# Minibinder design against tellurite resistance protein TerB

The target is tellurite resistance protein TerB from Streptomyces.

Target sequence: MSKEIQDWLAQRKAAFRGAPYRDASMAMCALVATADGSVHPAERKRVESLIEGHERLKHFPPDQLLRLFNRHIDRLSGDFRRARGGVLREIAKVRDQPALARAVIRTGVVIAGADGHYAHAERQVIHEVCQLLNVSPTEFGP

Starting binder sequence: MLLSAKQIREALYESAAAAATEATARLFRREARRVRGGGSPRESRRLLRMMRRVDRDERELRRRR

Modelled complex:
Amino acid sequence: MSKEIQDWLAQRKAAFRGAPYRDASMAMCALVATADGSVHPAERKRVESLIEGHERLKHFPPDQLLRLFNRHIDRLSGDFRRARGGVLREIAKVRDQPALARAVIRTGVVIAGADGHYAHAERQVIHEVCQLLNVSPTEFGP
Amino acid sequence: MLLSAKQIREALYESAAAAATEATARLFRREARRVRGGGSPRESRRLLRMMRRVDRDERELRRRR
């Protein structure tokens, strides 16, 4: 296989190991986890499991990911409207990289629907992020 | 540093799972099924065409926002 193809595949893999993907993913998790105004223990555990086992997140130090997530949660638990703008800005870091944008949204879908009982508020957050990232929400189900 | 056929298939399936569109995902999966690992000129040309197609399609998506 030519060096050009190998380099191209390596570059695509490296994008998922970069800071924009890391930051957007943790912001997305926080936004979904606080969709109804509070963070439930089950959602915290889902984020922790994701951090340790997710194919595209397990390459980052778990403590680093948890610190980013908890910082967003702390800010959102205070002044939700003010903090929300910053969270969306972090998610927007992947707007121009469609593959990363879809991966970030899928992360939110996993957090929201892992037990099959996710609220209307979580669905609305996912749809809002789809609009932000210029991705059709129908690609992730109704 | 050369990738084996197995590593190439895994990278292509991984790319399909993260593809920006279903059309691109199908392209990655199709090429993953075809990989033999011998590095033949035909295989290399096919993978280069796939690469160029994906890059073009993703540039189009970025411009549309």

All structures and binding outcomes here are computed predictions, and none comes from an experiment.

## 1. S44Y+M51V

The template, meaning the best design so far, is initially the starting binder. On its helix 3, S44 grazes target M1, S2 and I5, while M51 rests against target E4 and W8. Predicted binding by the S44Y+M51V variant trails that of the template, so neither mutation is kept. No reliable pose emerges. Valine may be too short to replace methionine, but the two effects cannot be separated.

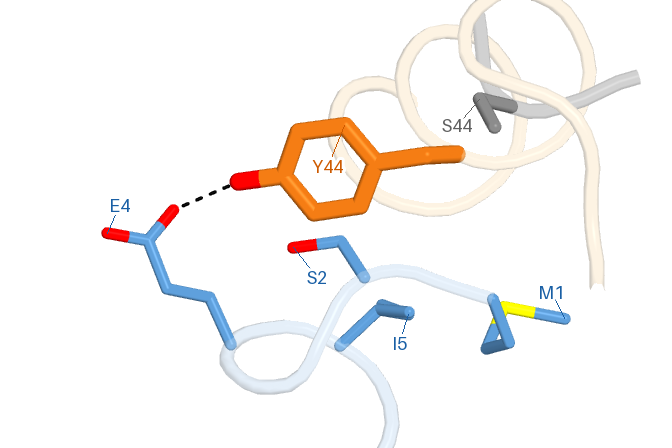
S44Y beside target M1, S2, E4 and I5, with the old side chain gray, the new one orange and target residues blue. These views use one predicted model apiece and draw its polar contacts as dashes; some don't hold up in repeat predictions, and the text doesn't count them.

## 2. L12T+V54I

Binder L12 on helix 1 lightly contacts target L9, and V54 on helix 3 sits against target W8. If the binder undergoes L12T+V54I, its complex is predicted to form less readily, and the template stays. The variant's placement is uncertain. Threonine may weaken helix 1, or isoleucine may crowd the target tryptophan.

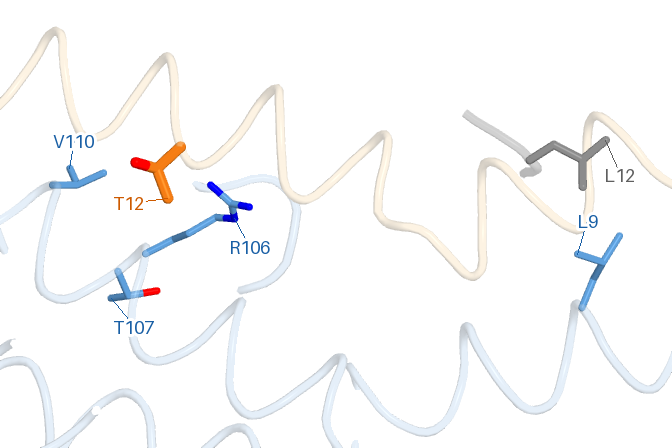
L12T overlaid on the template's pose, with target L9, R106, T107 and V110.

## 3. A19D+S44F

Binder A19, in the loop after helix 1, hydrogen-bonds through its backbone to target R102, and binder S44 skims the target's N-terminus. A19D+S44F likely makes the binder looser than the template in the prediction, and the pair is dropped. Without a dependable pose, contacts cannot explain the loss.

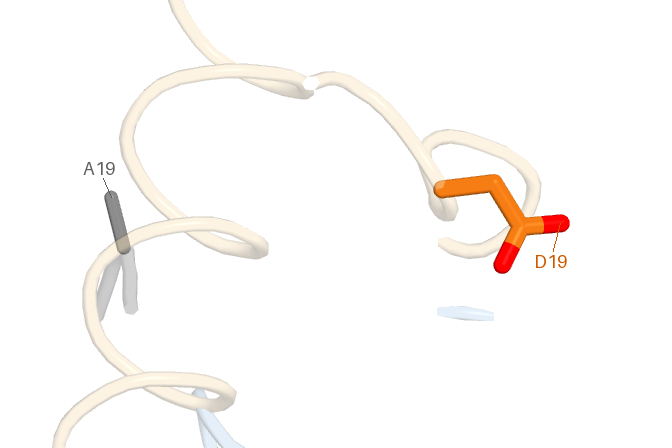
A19D overlaid on the template's pose, with no target residue near enough to draw.

## 4. L12R+R65K

Binder L12 just reaches target L9, and the binder's C-terminal R65 brushes target N134. For the L12R+R65K variant, computed binding is weaker than that of the template, which is retained. The new contacts are unresolved. R65K preserves the charge, so placing a charged arginine near a target leucine seems the likelier cost.

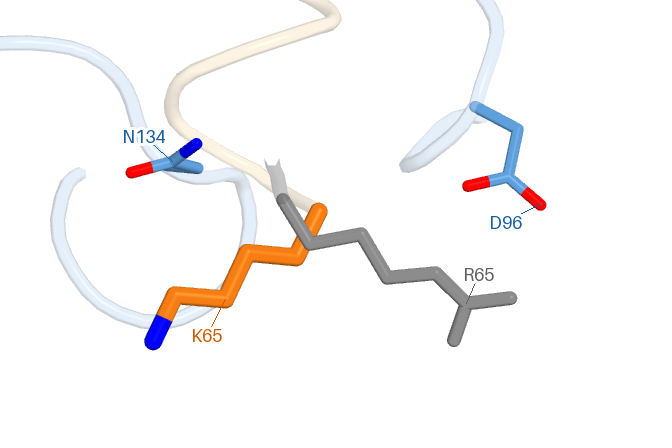
R65K overlaid on the template's pose, with target D96 and N134.

## 5. A11S+T21Q

Binder A11 on helix 1 lies against target L9, and binder loop residue T21 has marginal contact with target R102. A11S+T21Q is predicted to be detrimental to binding relative to the template and is discarded. The complex is not confidently modelled. Serine's polar hydroxyl may suit the leucine poorly, although the glutamine could also contribute.

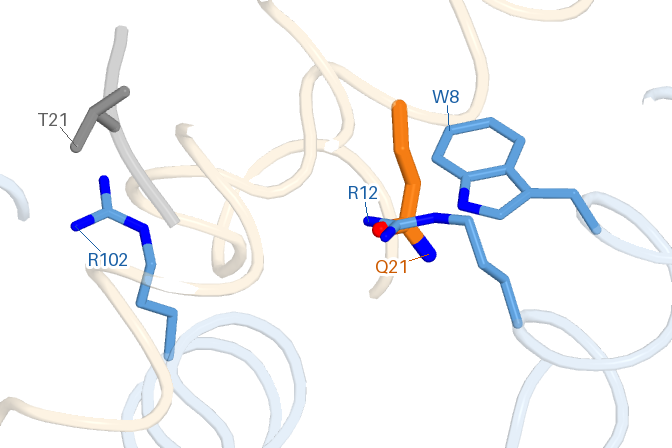
T21Q overlaid on the template's pose, with target W8, R12 and R102.

## 6. M1N+L47W

The binder's M1 grazes target Q6, while its L47 on helix 3 nestles against target M1 and I5. Modelled binding by the M1N+L47W variant falls behind that of the template, which stands. No trustworthy pose results. Tryptophan is hydrophobic like leucine, but its rigid ring may be too large here.

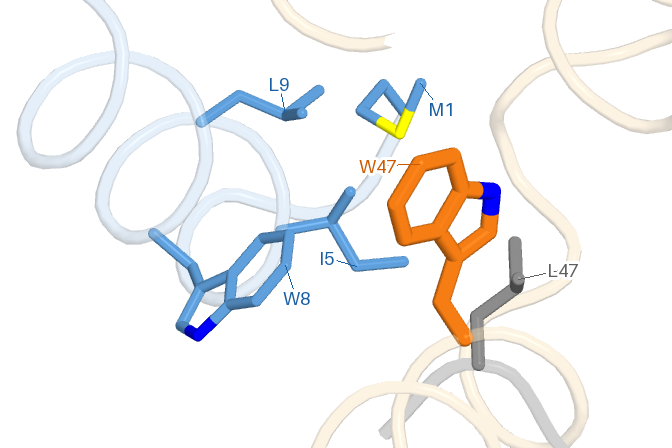
L47W with target M1, I5, W8 and L9.

## 7. L2S+T21Y

Both binder positions are in loops: L2 lightly touches target M1 and Q6, and T21 brushes target R102. With L2S+T21Y, the complex is expected to form less readily than the template's, so both are left behind. The variant has no clear placement, and the faint original contacts do not explain the result.

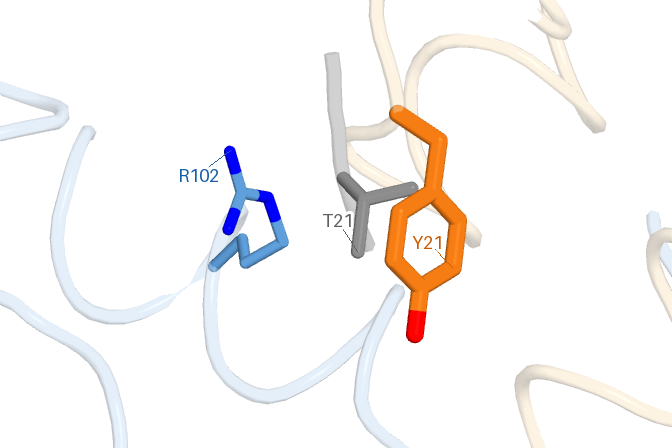
T21Y overlaid on the template's pose, with target R102.

## 8. L2M+R52P

Binder L2 skims target M1 and Q6, and binder R52 on helix 3 just reaches target E4. L2M+R52P is predicted to make a looser binder, leaving the template unchanged. The pose is uncertain. Proline lacks the backbone amide hydrogen that a helix relies on, so it may disrupt helix 3.

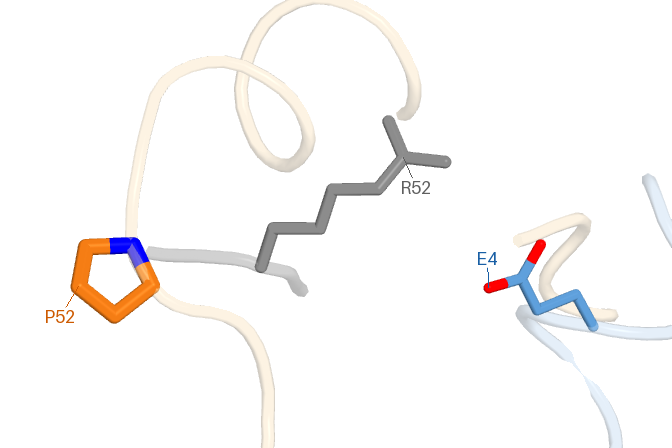
R52P overlaid on the template's pose, with target E4.

## 9. M51E+L61I

On binder helix 3, M51 lies against target E4 and W8, and L61 against target P98. The M51E+L61I variant has weaker computed binding than the template and is not kept. Its contacts cannot be assigned. Glutamate would replace a hydrophobic contact with a negative charge beside target E4, a plausible source of repulsion.

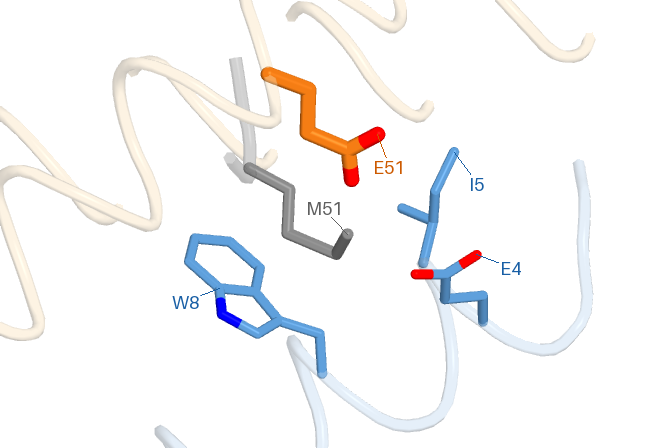
M51E overlaid on the template's pose, with target E4, I5 and W8.

## 10. S15L+A20S

Binder S15 on helix 1 grazes target L9, R12 and R56. Binder A20, in the following loop, meets target P98 and hydrogen-bonds through its backbone to target R102. S15L+A20S is expected to harm binding, so the template stays. No reliable pose is found. Leucine may overfill a narrow space, or serine may suit the nonpolar proline less well than alanine does.

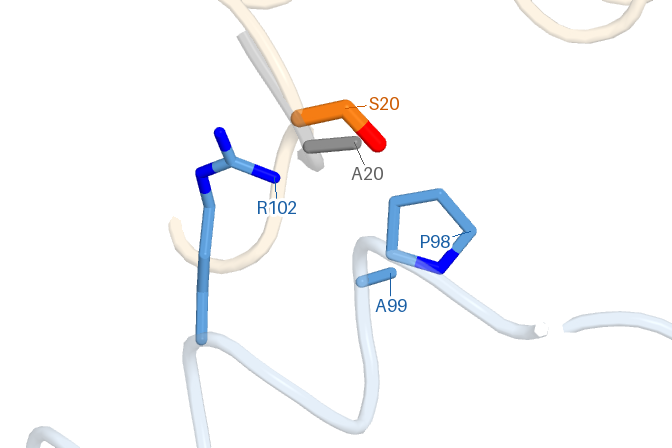
A20S with target P98, A99 and R102.

## 11. A18V+D55P

Binder A18 on helix 1 contacts target F16. Binder D55 on helix 3 rests on target W8 and hydrogen-bonds to it. Predicted binding by the A18V+D55P variant lags behind that of the template, which remains the starting binder. The new interface is unresolved. Proline cannot supply aspartate's side-chain hydrogen bond and may kink the helix, while valine may add crowding.

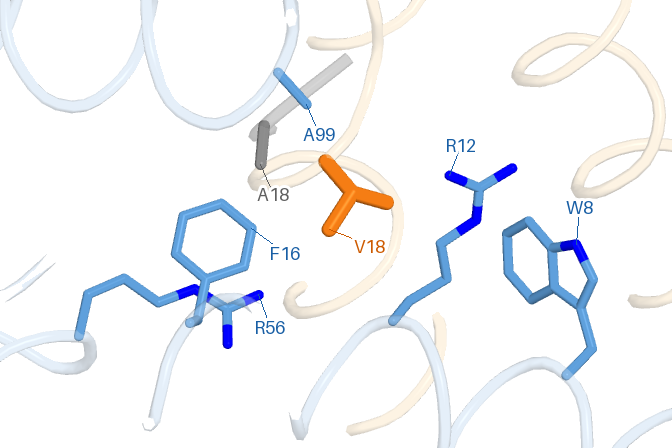
A18V with target W8, R12, F16, R56 and A99.

## 12. A11V+S44Y

Binder A11 sits against target L9, and binder S44 only brushes target M1, S2 and I5. If the binder undergoes A11V+S44Y, its complex is predicted to form more readily. This variant becomes the template.

V11 keeps the contact with target L9. Y44 lies against target M1 and I5 and hydrogen-bonds to the backbone of that methionine. The pose shifts: binder I8 leaves target M1, and binder E14 loses its packing and backbone hydrogen bond with target R56, though their salt bridge remains.

The larger side chains may cover the target's hydrophobic N-terminal region more fully. Neither earns the credit alone, and S44Y also appears in trial 1, where predicted binding falls, so the accompanying mutation matters.

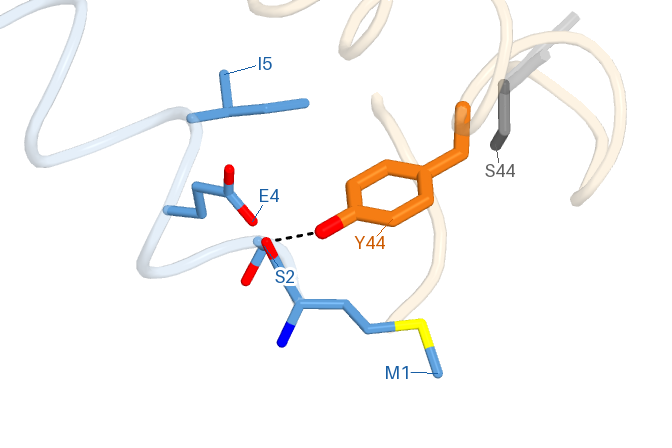
S44Y with target M1, S2, E4 and I5, with the old binder overlaid on the new pose.

## 13. R29E+R62H

Binder R29 on helix 2 has no consistent target contact, while R62 on helix 3 hydrogen-bonds to the backbone of target D96. R29E+R62H is predicted to make the binder far looser than the template and is dropped. The variant lacks a dependable pose. Histidine may be too short for the hydrogen bond, and the charge reversal could disturb the binder's own fold.

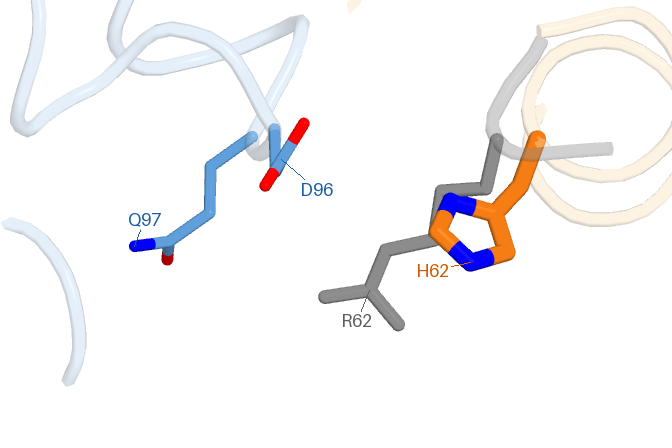
R62H with target D96 and Q97.

## 14. E14T+A17I

On binder helix 1, E14 lies against target W8, L9 and R12 and forms a salt bridge with target R56. Binder A17 contacts target F16. For the E14T+A17I variant, computed binding is about on par with that of the template, which is retained.

T14 preserves the packing but loses the salt bridge, and I17 reaches both target F16 and R56. Elsewhere, binder Q7 gains contact with target M1, binder Y44 hydrogen-bonds to target S2, and binder D55 settles against target W8. Binder M51 loses its contact with target E4. The gains may roughly offset the losses.

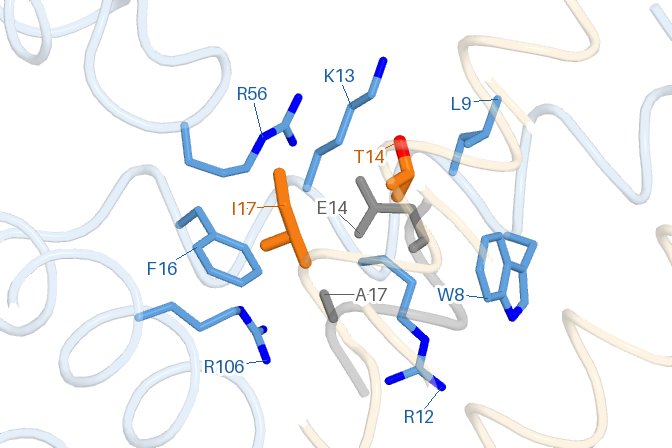
E14T+A17I with target W8, L9, R12, K13, F16, R56 and R106.

## 15. E14G+E58A

Binder E14 pairs with target R56 and rests on target W8, L9 and R12. Binder E58 on helix 3 forms a salt bridge with target R12. E14G+E58A is predicted to be highly detrimental to binding, and the template stands.

No clear pose emerges. Neither new residue can form a salt bridge, and glycine also gives up side-chain packing and may loosen helix 1. Trial 14 tolerates losing the bridge to target R56, so the glycine or the missing bridge to target R12 seems the likelier cause.

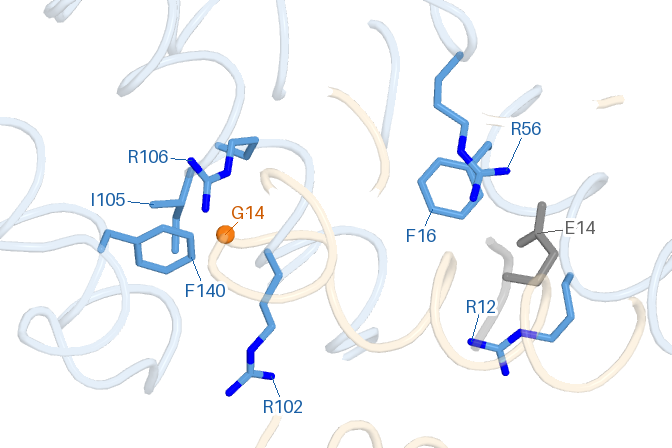
E14G overlaid on the template's pose, with target R12, F16, R56, R102, I105, R106 and F140.

## 16. Q7Y+L48H

Binder Q7 on helix 1 skims target S2, Q6 and L9, and L48 on helix 3 sits against target E4. Modelled binding by the Q7Y+L48H variant trails that of the template, so neither mutation is kept.

Y7 only grazes target L9, A10 and K13. H48 contacts target E4 and I5, and binder L3 gains packing against target Q6. These contacts do not explain the decline.

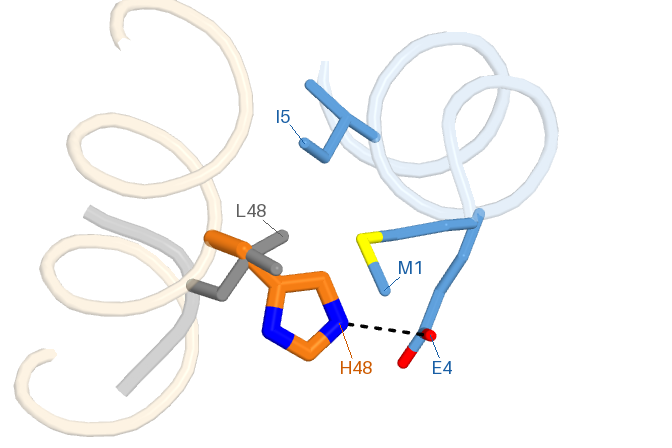
L48H with target M1, E4 and I5.

## 17. T21S+L61W

In the template, binder T21 brushes target E139, and binder L61 rests on target P98. With T21S+L61W, the complex is expected to form far more readily. This variant becomes the template.

S21 still only brushes target E139. W61 spreads across target P98, N134 and V135 and hydrogen-bonds to the backbone of target R95. Binder A18 gains a backbone hydrogen bond to target R102. Binder R65 gains a salt bridge with target D96, though it also approaches the like charge of target R95.

Tryptophan offers a broad ring and a hydrogen-bond donor, which plausibly suits this patch of mixed polarity. Its effect is not isolated, however, and S21 could help by adjusting the loop.

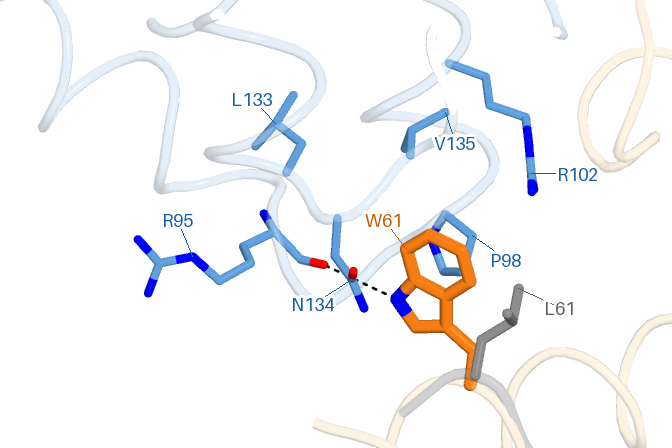
L61W with target R95, P98, R102, L133, N134 and V135.

## 18. E22F+L47F

Binder E22 on helix 2 forms a salt bridge with target R106 and a backbone-to-backbone hydrogen bond with target E139. Binder L47 now only grazes target I5. E22F+L47F is predicted to make a much looser binder than the template and is discarded. Its placement is uncertain. Phenylalanine at 22 cannot keep the salt bridge, and a ring at 47 may fit poorly, as suspected in trial 6.

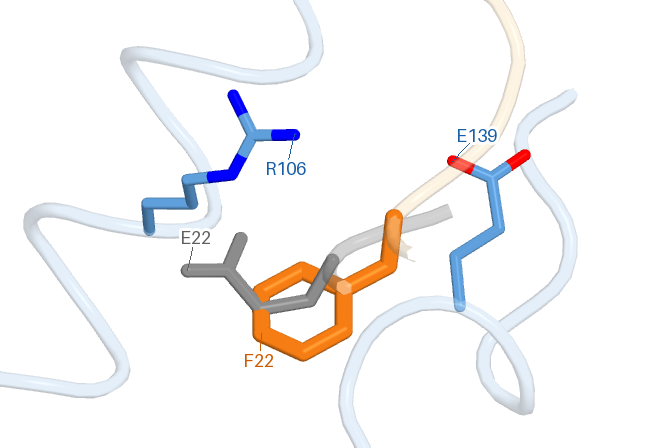
E22F overlaid on the template's pose, with target R106 and E139.

## Best design

The best design carries A11V+T21S+S44Y+L61W, and its predicted binding is far stronger than that of the starting binder.

Final sequence: MLLSAKQIREVLYESAAAAASEATARLFRREARRVRGGGSPREYRRLLRMMRRVDRDEREWRRRR

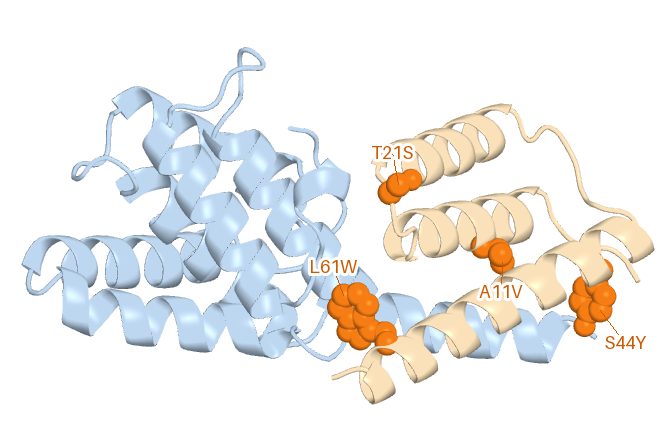
The whole final complex, with the target pale blue, the binder pale orange and side chains that differ from the start as orange spheres.

## What TerB wants from a binder

The predictions favor aromatic side chains that can also donate a hydrogen bond near both ends of binder helix 3: Y44 against target M1 and I5, and W61 against target P98, N134 and V135. Each bonds to the target backbone, and each is adopted alongside a second mutation. The favored design also has aliphatic side chains along the target's N-terminal helix, with binder V11 on target L9 and binder M51 and V54 on target W8, to which binder D55 hydrogen-bonds.

Around this packing, the predictions favor complementary charges. Binder E10, E14, E22 and E58 pair with target K13, R56, R106 and R12, respectively, and binder R52 and R65 pair with target E4 and D96. Binder R62 bonds to the backbone of target D96, while the backbones of binder A18 and A19 engage target R102. Binder E22, E58 and R62 look worth preserving, since each is removed in a variant with a large predicted loss. Position 14 tolerates threonine, at least together with A17I.

The predictions argue against proline or glycine in the binder's contacting helices, polar residues at 11 and 12, a short or acidic residue at 51, and aromatic bulk at 47. Because every trial pairs two mutations, these preferences for single positions remain inferences.